User: The target is a thioredoxin family protein.

Target sequence: MVQVLVLYFASCPNWPEAGRRVRHALDQVGHPETAVTFVPVETDAEAAALGLRGSPTITVDGEDLFPAVLPPAGLSCRIYPTTSGPAGVPDLPDLIAALRERARR

Starting nanobody, numbered sequentially along the chain: EVQLVESGGGLVQTGDSLRLSCAASGSDVDSNITAWFRQAPGKQRELVARVTPSGKINYADFAKVRFTISRDTAKQTVYLQMSSLRPEDTAVYYCAVFDSGKLYWGQGTQVTVSS

Structure prediction before any mutation:
């Protein structure tokens, strides 16, 4: 069973949109049954233990979905490179591509 | 293999207390973050409480006054003491262990609070 988590720090505002896009991407790649689990993270010790590398962090089976842009663990607001410039959440096409690449494994 | 088995759920009335138990095997309760989550019908699964290996505890806002997480590491068991239960606490309650970056879940125990 594939496990998808959205790890987040509540003071960073982008986690609800990240969740919506991840849900949309999972539906498009043929996994409507896969739940998206939101995991709040509130302290630096928790961020290190849970693998929050800026909020939001999206993991699949315990691995960061975007390892090429992996910031240090911490309670910062994460920036994703996109074709439209830096953003607080990945673009939907990038999420779809990343999830499809994971599925080939 | 990590296995988590929840128990202690049931039908209760507003204002009642319940104690949930979670028996863990295959993962060391005192070496991993352990937690309770809940999922009400039609809602997302949400954190209720968690405890770190060092014993630090975090509660969701709705749980901070009324619920207590604890563990007995000798018995490899995690507990959730719930008091002053309300109809909005009606949900399936899941024990969870964060081990190697993954959440492991039990099958859940139903808590139903009637008005």
């Amino acid at each position: 069973m594939v496990q998808v988590l959205v790890l987040y720090f509540a003071s960073c505002p982008n986690w609800p949109e990240a969740g919506r896009r991840v849900r949309h991407a999972l539906d498009q790649v043929g996994h409507p049954e896969t739940a998206v689990t939101f995991v709040p993270v509130e302290t630096d010790a928790e961020a290190a233990a849970l693998g929050l590398r800026g909020s939001p962090t999206i993991t699949v089976d315990g691995e960061d979905l975007f390892p090429a842009v992996l910031p240090p663990a911490g309670l910062s607001c994460r920036i994703y490179p996109t074709t439209s410039g830096p953003a607080g959440v990945p673009d939907l096409p990038d999420l779809i591509a990343a999830l499809r690449e994971r599925a080939r494994r | 293999e990590v296995q988590l088995v929840e128990s202690g759920g049931g039908l209760v009335q507003t204002g009642d207390s319940l104690r949930l138990s979670c028996a863990a095997s295959g993962s060391d309760v005192d070496s991993n973050i352990t937690a309770w989550f809940r999922q009400a019908p039609g809602k997302q699964r949400e954190l209720v409480a968690r405890v770190t290996p060092s014993g630090k505890i975090n509660y969701a806002d709705f749980a901070k006054v009324r619920f207590t997480i604890s563990r007995d590491t000798a018995k490899q068991t995690v507990y959730l003491q719930m008091s002053s239960l309300r109809p909005e606490d009606t949900a399936v309650y899941y024990c969870a262990v964060f081990d190697s970056g993954k959440l492991y879940w039990g099958q859940g125990t139903q808590v139903t609070v009637s008005s």

All structures and binding changes here are computed predictions, not measurements.

The first mutant has proline in place of the binder's Asn58 in CDR2 and tyrosine in place of Gly101 in CDR3. Asn58 hydrogen-bonds to target Glu42, while Gly101 grazes target Leu5 and Gly62. Is that a gain, a loss or neutral for binding?

Reply: A predicted gain. Tyr101 lies against target Ala49, Leu50, Gly51 and Gly62, while Pro58 only brushes target Glu42 and Glu46. The ring probably covers surface that glycine leaves bare, though the two swaps are not separated here. This becomes the parent sequence, the best so far, on which new swaps are made.

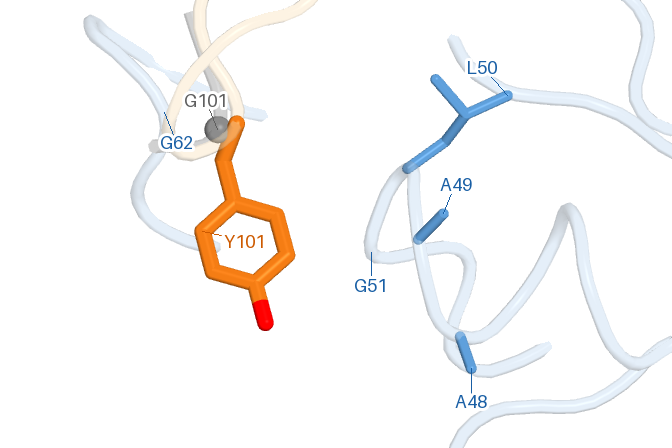
Tyrosine (orange) in place of Gly101 (gray), with target residues Ala48 to Gly51 and Gly62 (blue). Throughout, dashed lines are the polar contacts of just the one model drawn; the text counts only contacts that most of the models share.

User: Binder Thr52, in CDR2, rests against target Glu46. Weaker or stronger with valine in its place?

Reply: Neither, by prediction, so the parent stays. The similarly sized valine still meets Glu46, suggesting that the hydroxyl matters little. Binder Leu103 also picks up contact with target Leu5.

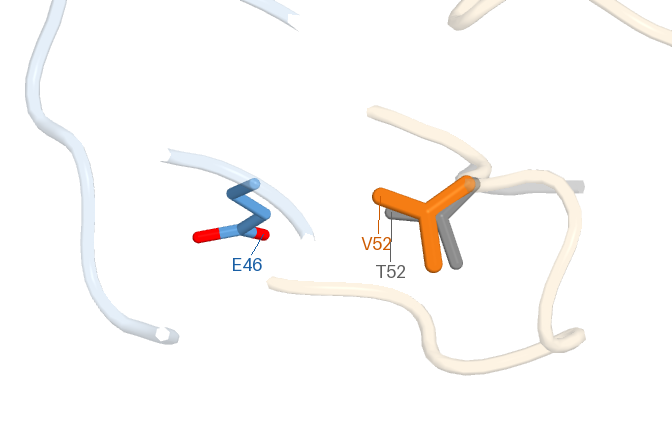
Valine in place of Thr52, beside target Glu46.

User: Binder Arg50, in CDR2, forms a salt bridge with target Glu46 and a hydrogen bond to the backbone of target Pro40. Does valine in its place hold the target more firmly than the parent does?

Reply: No, far less firmly in the prediction, and no reliable bound arrangement emerges. A short hydrocarbon side chain can make neither polar interaction, which probably explains it. Arg50 stays.

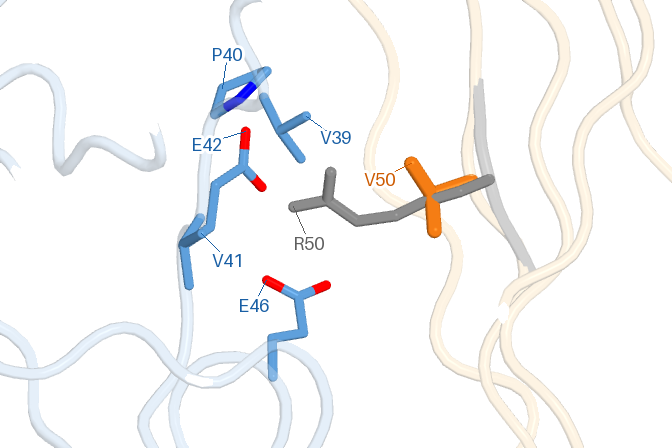
Valine in place of Arg50, overlaid on the parent's pose near target Pro40 and Glu46.

User: Take asparagine in place of binder Arg50, plus threonine in place of CDR3's Leu103, whose backbone hydrogen-bonds to target Gln3. Gain, loss or neutral?

Reply: A large predicted loss, so neither is kept. The binder's placement is uncertain. Asparagine is polar but lacks arginine's reach and charge, a plausible cause, although threonine may contribute.

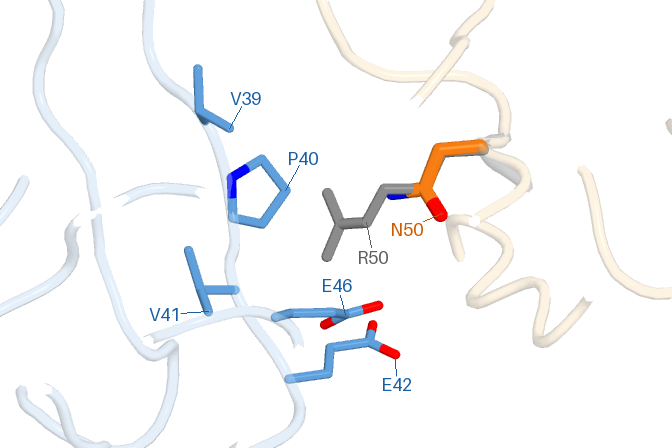
Asparagine in place of Arg50, overlaid on the parent's pose near target Pro40 and Glu46.

User: Weaker or stronger with only threonine in place of the binder's salt-bridging Arg50?

Reply: Far weaker, as modelled, with no dependable pose. A small hydroxyl side chain apparently cannot stand in for a long, positive one. The parent is unchanged.

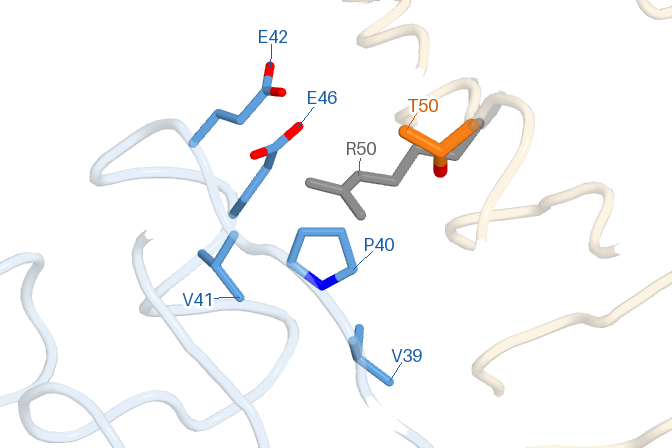
Threonine in place of Arg50, overlaid on the parent's pose near target Pro40 and Glu46.

User: What about aspartate in place of binder Arg50 and proline in place of Leu103, the partners of target Glu46 and Gln3? Is the target held more firmly?

Reply: No, the expected hold is far looser, and both are dropped. No clear complex emerges. Aspartate could repel Glu46, and proline removes a backbone NH and restricts the loop, but their effects cannot be separated.

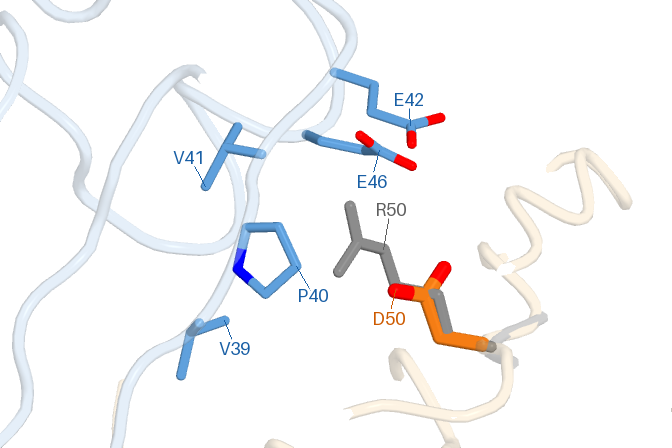
Aspartate in place of Arg50, overlaid on the parent's pose near target Glu42 and Glu46.

User: Next come asparagine in place of binder Pro58, which skims target Glu42 and Glu46, and leucine in place of CDR3's Phe98, which presses on target Val39 and Leu50. Gain, loss or neutral?

Reply: A large computed loss, without a trustworthy pose, so the parent stands. Leucine may fill that hydrophobic patch less well than a ring, though this pair does not isolate it.

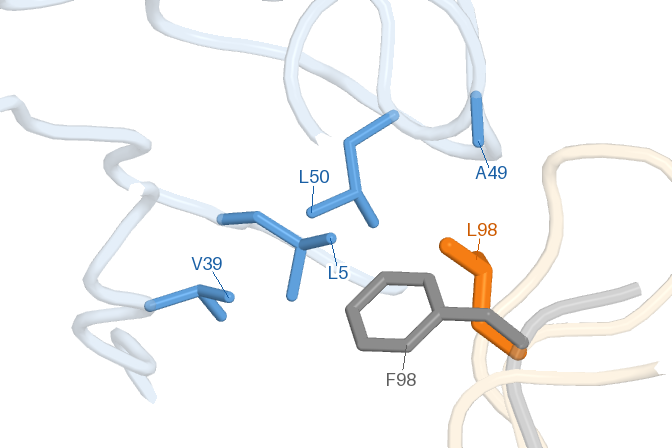
Leucine in place of Phe98, with target Val39 and Leu50.

User: Binder Lys56, in CDR2, touches target Thr43, and binder Leu103 has its backbone bond to target Gln3. Weaker or stronger with glutamine in place of Lys56 and isoleucine in place of Leu103?

Reply: Stronger, by prediction, and both join the parent sequence. Gln56 makes no lasting target contact, while Ile103 keeps the backbone bond and nestles against target Gln3 and Leu5. Isoleucine's branching may fit better there, but either swap could be responsible.

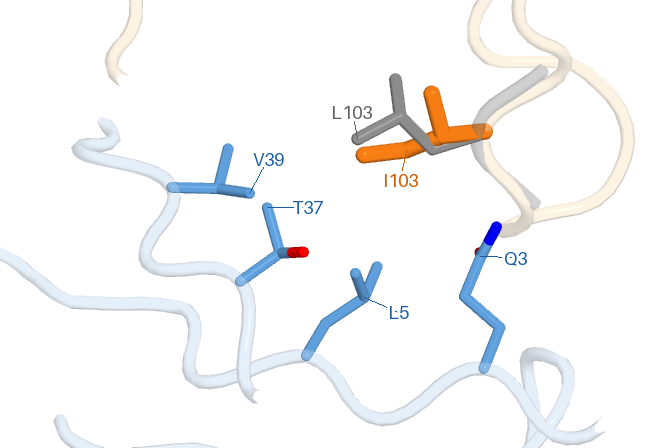
Isoleucine in place of Leu103, with target Gln3, Leu5, Thr37 and Val39.

User: Binder Arg50 now also lies along target Glu46, keeping both polar links. Does phenylalanine in its place grip more firmly?

Reply: No, the predicted grip is much weaker, with no settled binding position. Bulk without charge or hydrogen bonding seems insufficient, and arginine remains.

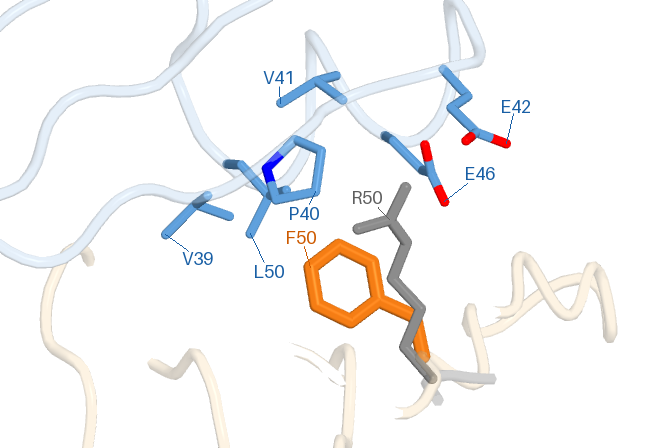
Phenylalanine in place of Arg50, overlaid on the parent's pose near target Pro40 and Glu46.

User: Label histidine in place of binder Ile103, which contacts target Gln3 and Leu5, as gain, loss or neutral.

Reply: A large modelled loss, so isoleucine stays. The new contacts cannot be assigned with confidence, but a flat, polar ring probably suits the surface around Leu5 less than a branched hydrocarbon does.

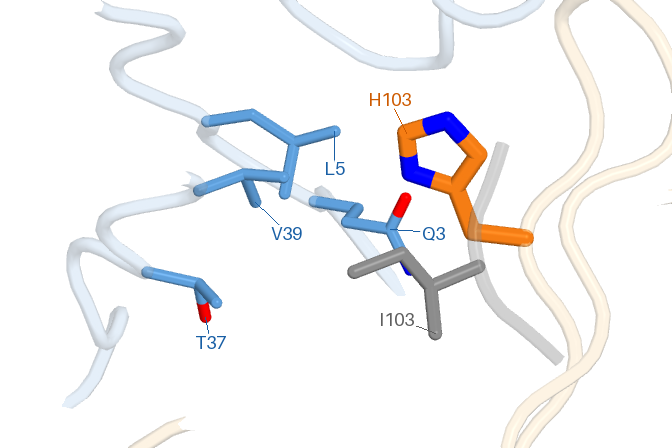
Histidine in place of Ile103, overlaid on the parent's pose near target Gln3 and Leu5.

User: Binder Thr52 now just grazes target Glu46, while binder Tyr101 covers target Ala49 to Gly51 and Gly62. Weaker or stronger with valine in place of Thr52 and glycine in place of Tyr101?

Reply: Weaker, as computed, and neither is kept. Val52 leans on Glu46, but Gly101 scarcely reaches target Leu5 and Gly62. Since valine alone is about neutral in an earlier parent, the missing ring is the likelier cause.

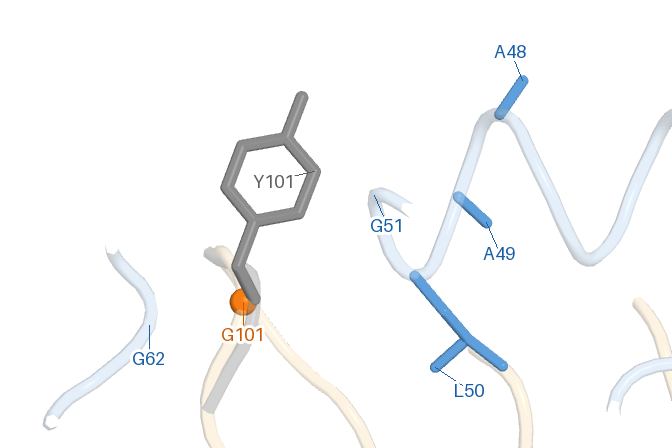
Glycine in place of Tyr101, with target Ala48 to Gly51 and Gly62.

User: Does leucine in place of binder Phe98, this time alone, give a firmer hold than the ring on target Val39 and Leu50?

Reply: No, a far weaker one is predicted, so the parent stands. Leu98 keeps Leu50 but loses Val39, and binder Ile103 stops packing against target Gln3. Spanning both hydrophobic residues seems to take an aromatic ring's breadth.

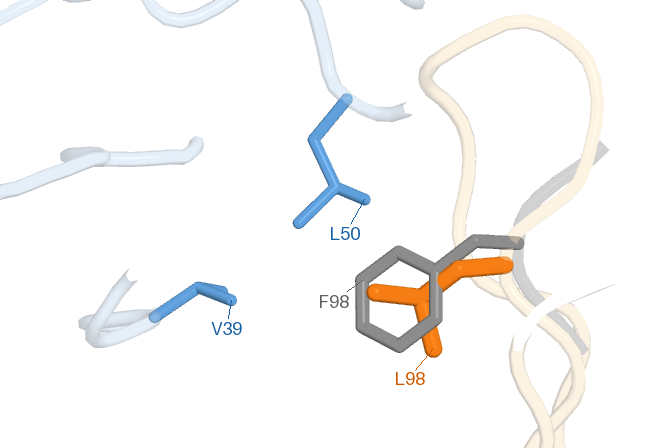
Leucine in place of Phe98, beside target Val39 and Leu50.

User: Binder Pro58 has only glancing contact with target Glu42 and Glu46. Is histidine in its place a gain, a loss or neutral?

Reply: A predicted gain, and His58 enters the parent sequence. It both hydrogen-bonds to Glu42 and rests against it. The imidazole probably helps by offering the carboxylate a donor that proline lacks.

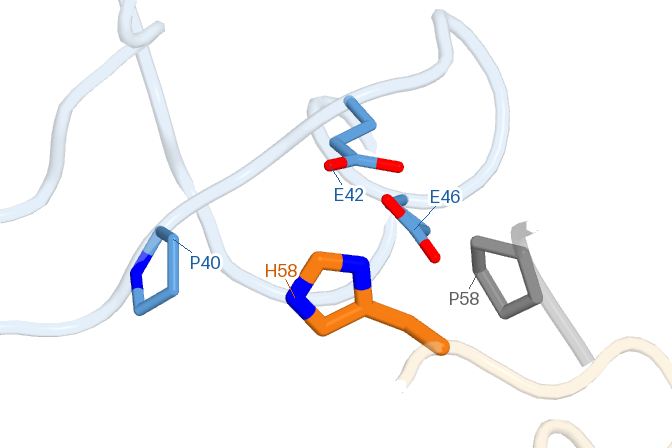
Histidine in place of Pro58, with target Pro40, Glu42 and Glu46.

User: Binder Tyr101 covers the patch around target Leu50, and binder Ile103 bonds to target Gln3 and touches Leu5. Weaker or stronger with glutamate in place of Tyr101 and threonine in place of Ile103?

Reply: Much weaker in the prediction, with no convincing pose, so both are discarded. Each removes nonpolar surface, and glutamate adds negative charge near an already acidic face. Either could matter.

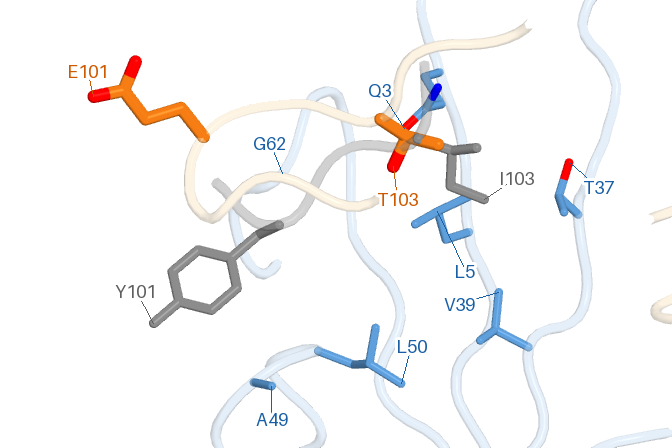
Glutamate and threonine in place of Tyr101 and Ile103, overlaid on the parent's pose near target Leu5 and Leu50.

User: At those same binder contacts, do glutamine in place of Tyr101 and glycine in place of Ile103 bind more firmly?

Reply: No, far less firmly, as modelled, and the parent stays. The complex is unresolved. No charge is added this time, so lost packing or a floppier loop may be enough.

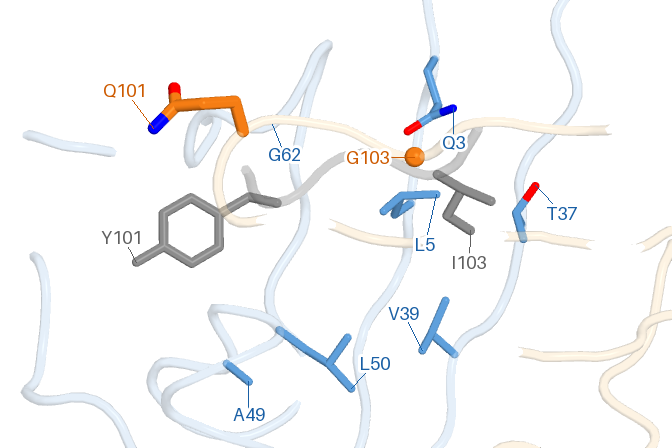
Glutamine and glycine in place of Tyr101 and Ile103, overlaid on the parent's pose near target Leu5 and Leu50.

User: Binder Phe98 and Tyr101 both touch target Leu50. Gain, loss or neutral for leucine in place of Phe98 with phenylalanine in place of Tyr101?

Reply: A large expected loss, with uncertain geometry, and neither carries forward. Leu98 is very damaging alone, so this says little about the hydroxyl of Tyr101.

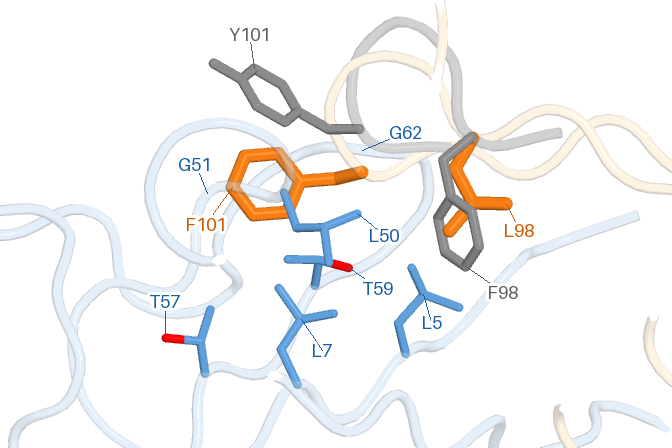
Leucine and phenylalanine in place of Phe98 and Tyr101, with target Leu5, Leu50 and Gly62.

User: Weaker or stronger with tyrosine in place of binder Phe98, which spans target Val39 and Leu50?

Reply: Stronger, by prediction, making this the parent sequence. Tyr98 keeps both contacts while its neighbors adjust. Binder Ile33, in CDR1, shifts from target Leu50 to Ala45 and Glu46. Binder Arg50 gains packing on Glu46 but loses its bond to target Pro40, and binder Tyr101 loses packing on target Ala49. The ring apparently preserves the hydrophobic fit, but these contacts do not clearly explain the improvement.

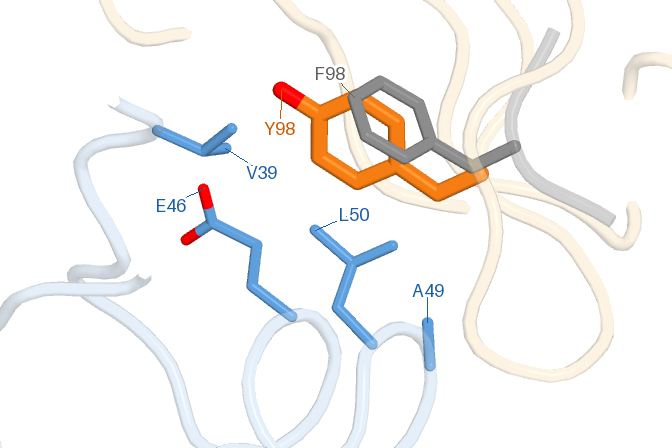
Tyrosine in place of Phe98, with target Val39, Glu46, Ala49 and Leu50.

User: Binder Tyr101 has a backbone-to-backbone hydrogen bond with target Ala49 and covers Leu50, Gly51 and Gly62. Binder Ile103 bonds to target Gln3 and touches Leu5 and Val39. Do proline in place of Tyr101 and histidine in place of Ile103 tighten the hold?

Reply: No, the computed hold is far weaker, with no credible placement, so the parent stays. His103 alone fares badly in an earlier parent, and proline may add harm by removing the aromatic ring and constraining the backbone.

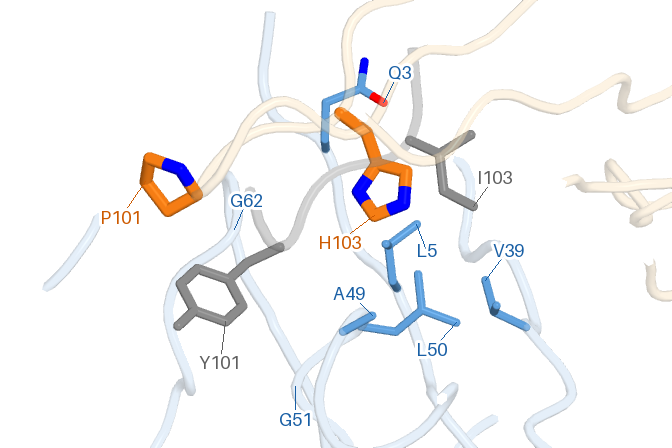
Proline and histidine in place of Tyr101 and Ile103, with target Gln3, Leu5, Ala49 and Leu50.

User: Which design is best overall?

Reply: The one carrying Gln56, His58, Tyr98, Tyr101 and Ile103, which is predicted to bind far better than the start, with a confidently modelled interface.

Its sequence: EVQLVESGGGLVQTGDSLRLSCAASGSDVDSNITAWFRQAPGKQRELVARVTPSGQIHYADFAKVRFTISRDTAKQTVYLQMSSLRPEDTAVYYCAVYDSYKIYWGQGTQVTVSS

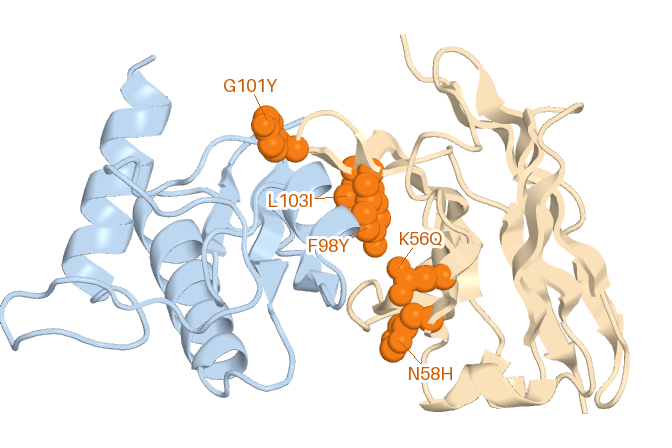
The final complex, with the target pale blue, the binder pale orange and side chains that differ from the start as orange spheres.

User: What does this target want from a binder?

Reply: The predictions favor arginine at binder position 50, pairing with Glu46 on the target's helix. In CDR3 they favor an aromatic ring at 98, preferably tyrosine, across target Val39 and Leu50, and tyrosine at 101 over target Leu50, Gly51 and Gly62. Position 103 suits a branched hydrophobic residue such as isoleucine, touching target Leu5 and Val39 while its backbone bonds to Gln3.

Histidine is preferred to proline at binder position 58, although its bond to target Glu42 is not among the final contacts. Binder Ile33 and Lys102 add contacts with the target's helix and Asp61, respectively, while framework Gln44, Leu47 and Trp105 meet the target's strand at Phe38, Pro40 and Thr37. These five positions are untested.

The predictions argue against replacing binder Arg50, shrinking 98 to leucine, stripping the ring from 101 or putting histidine at 103.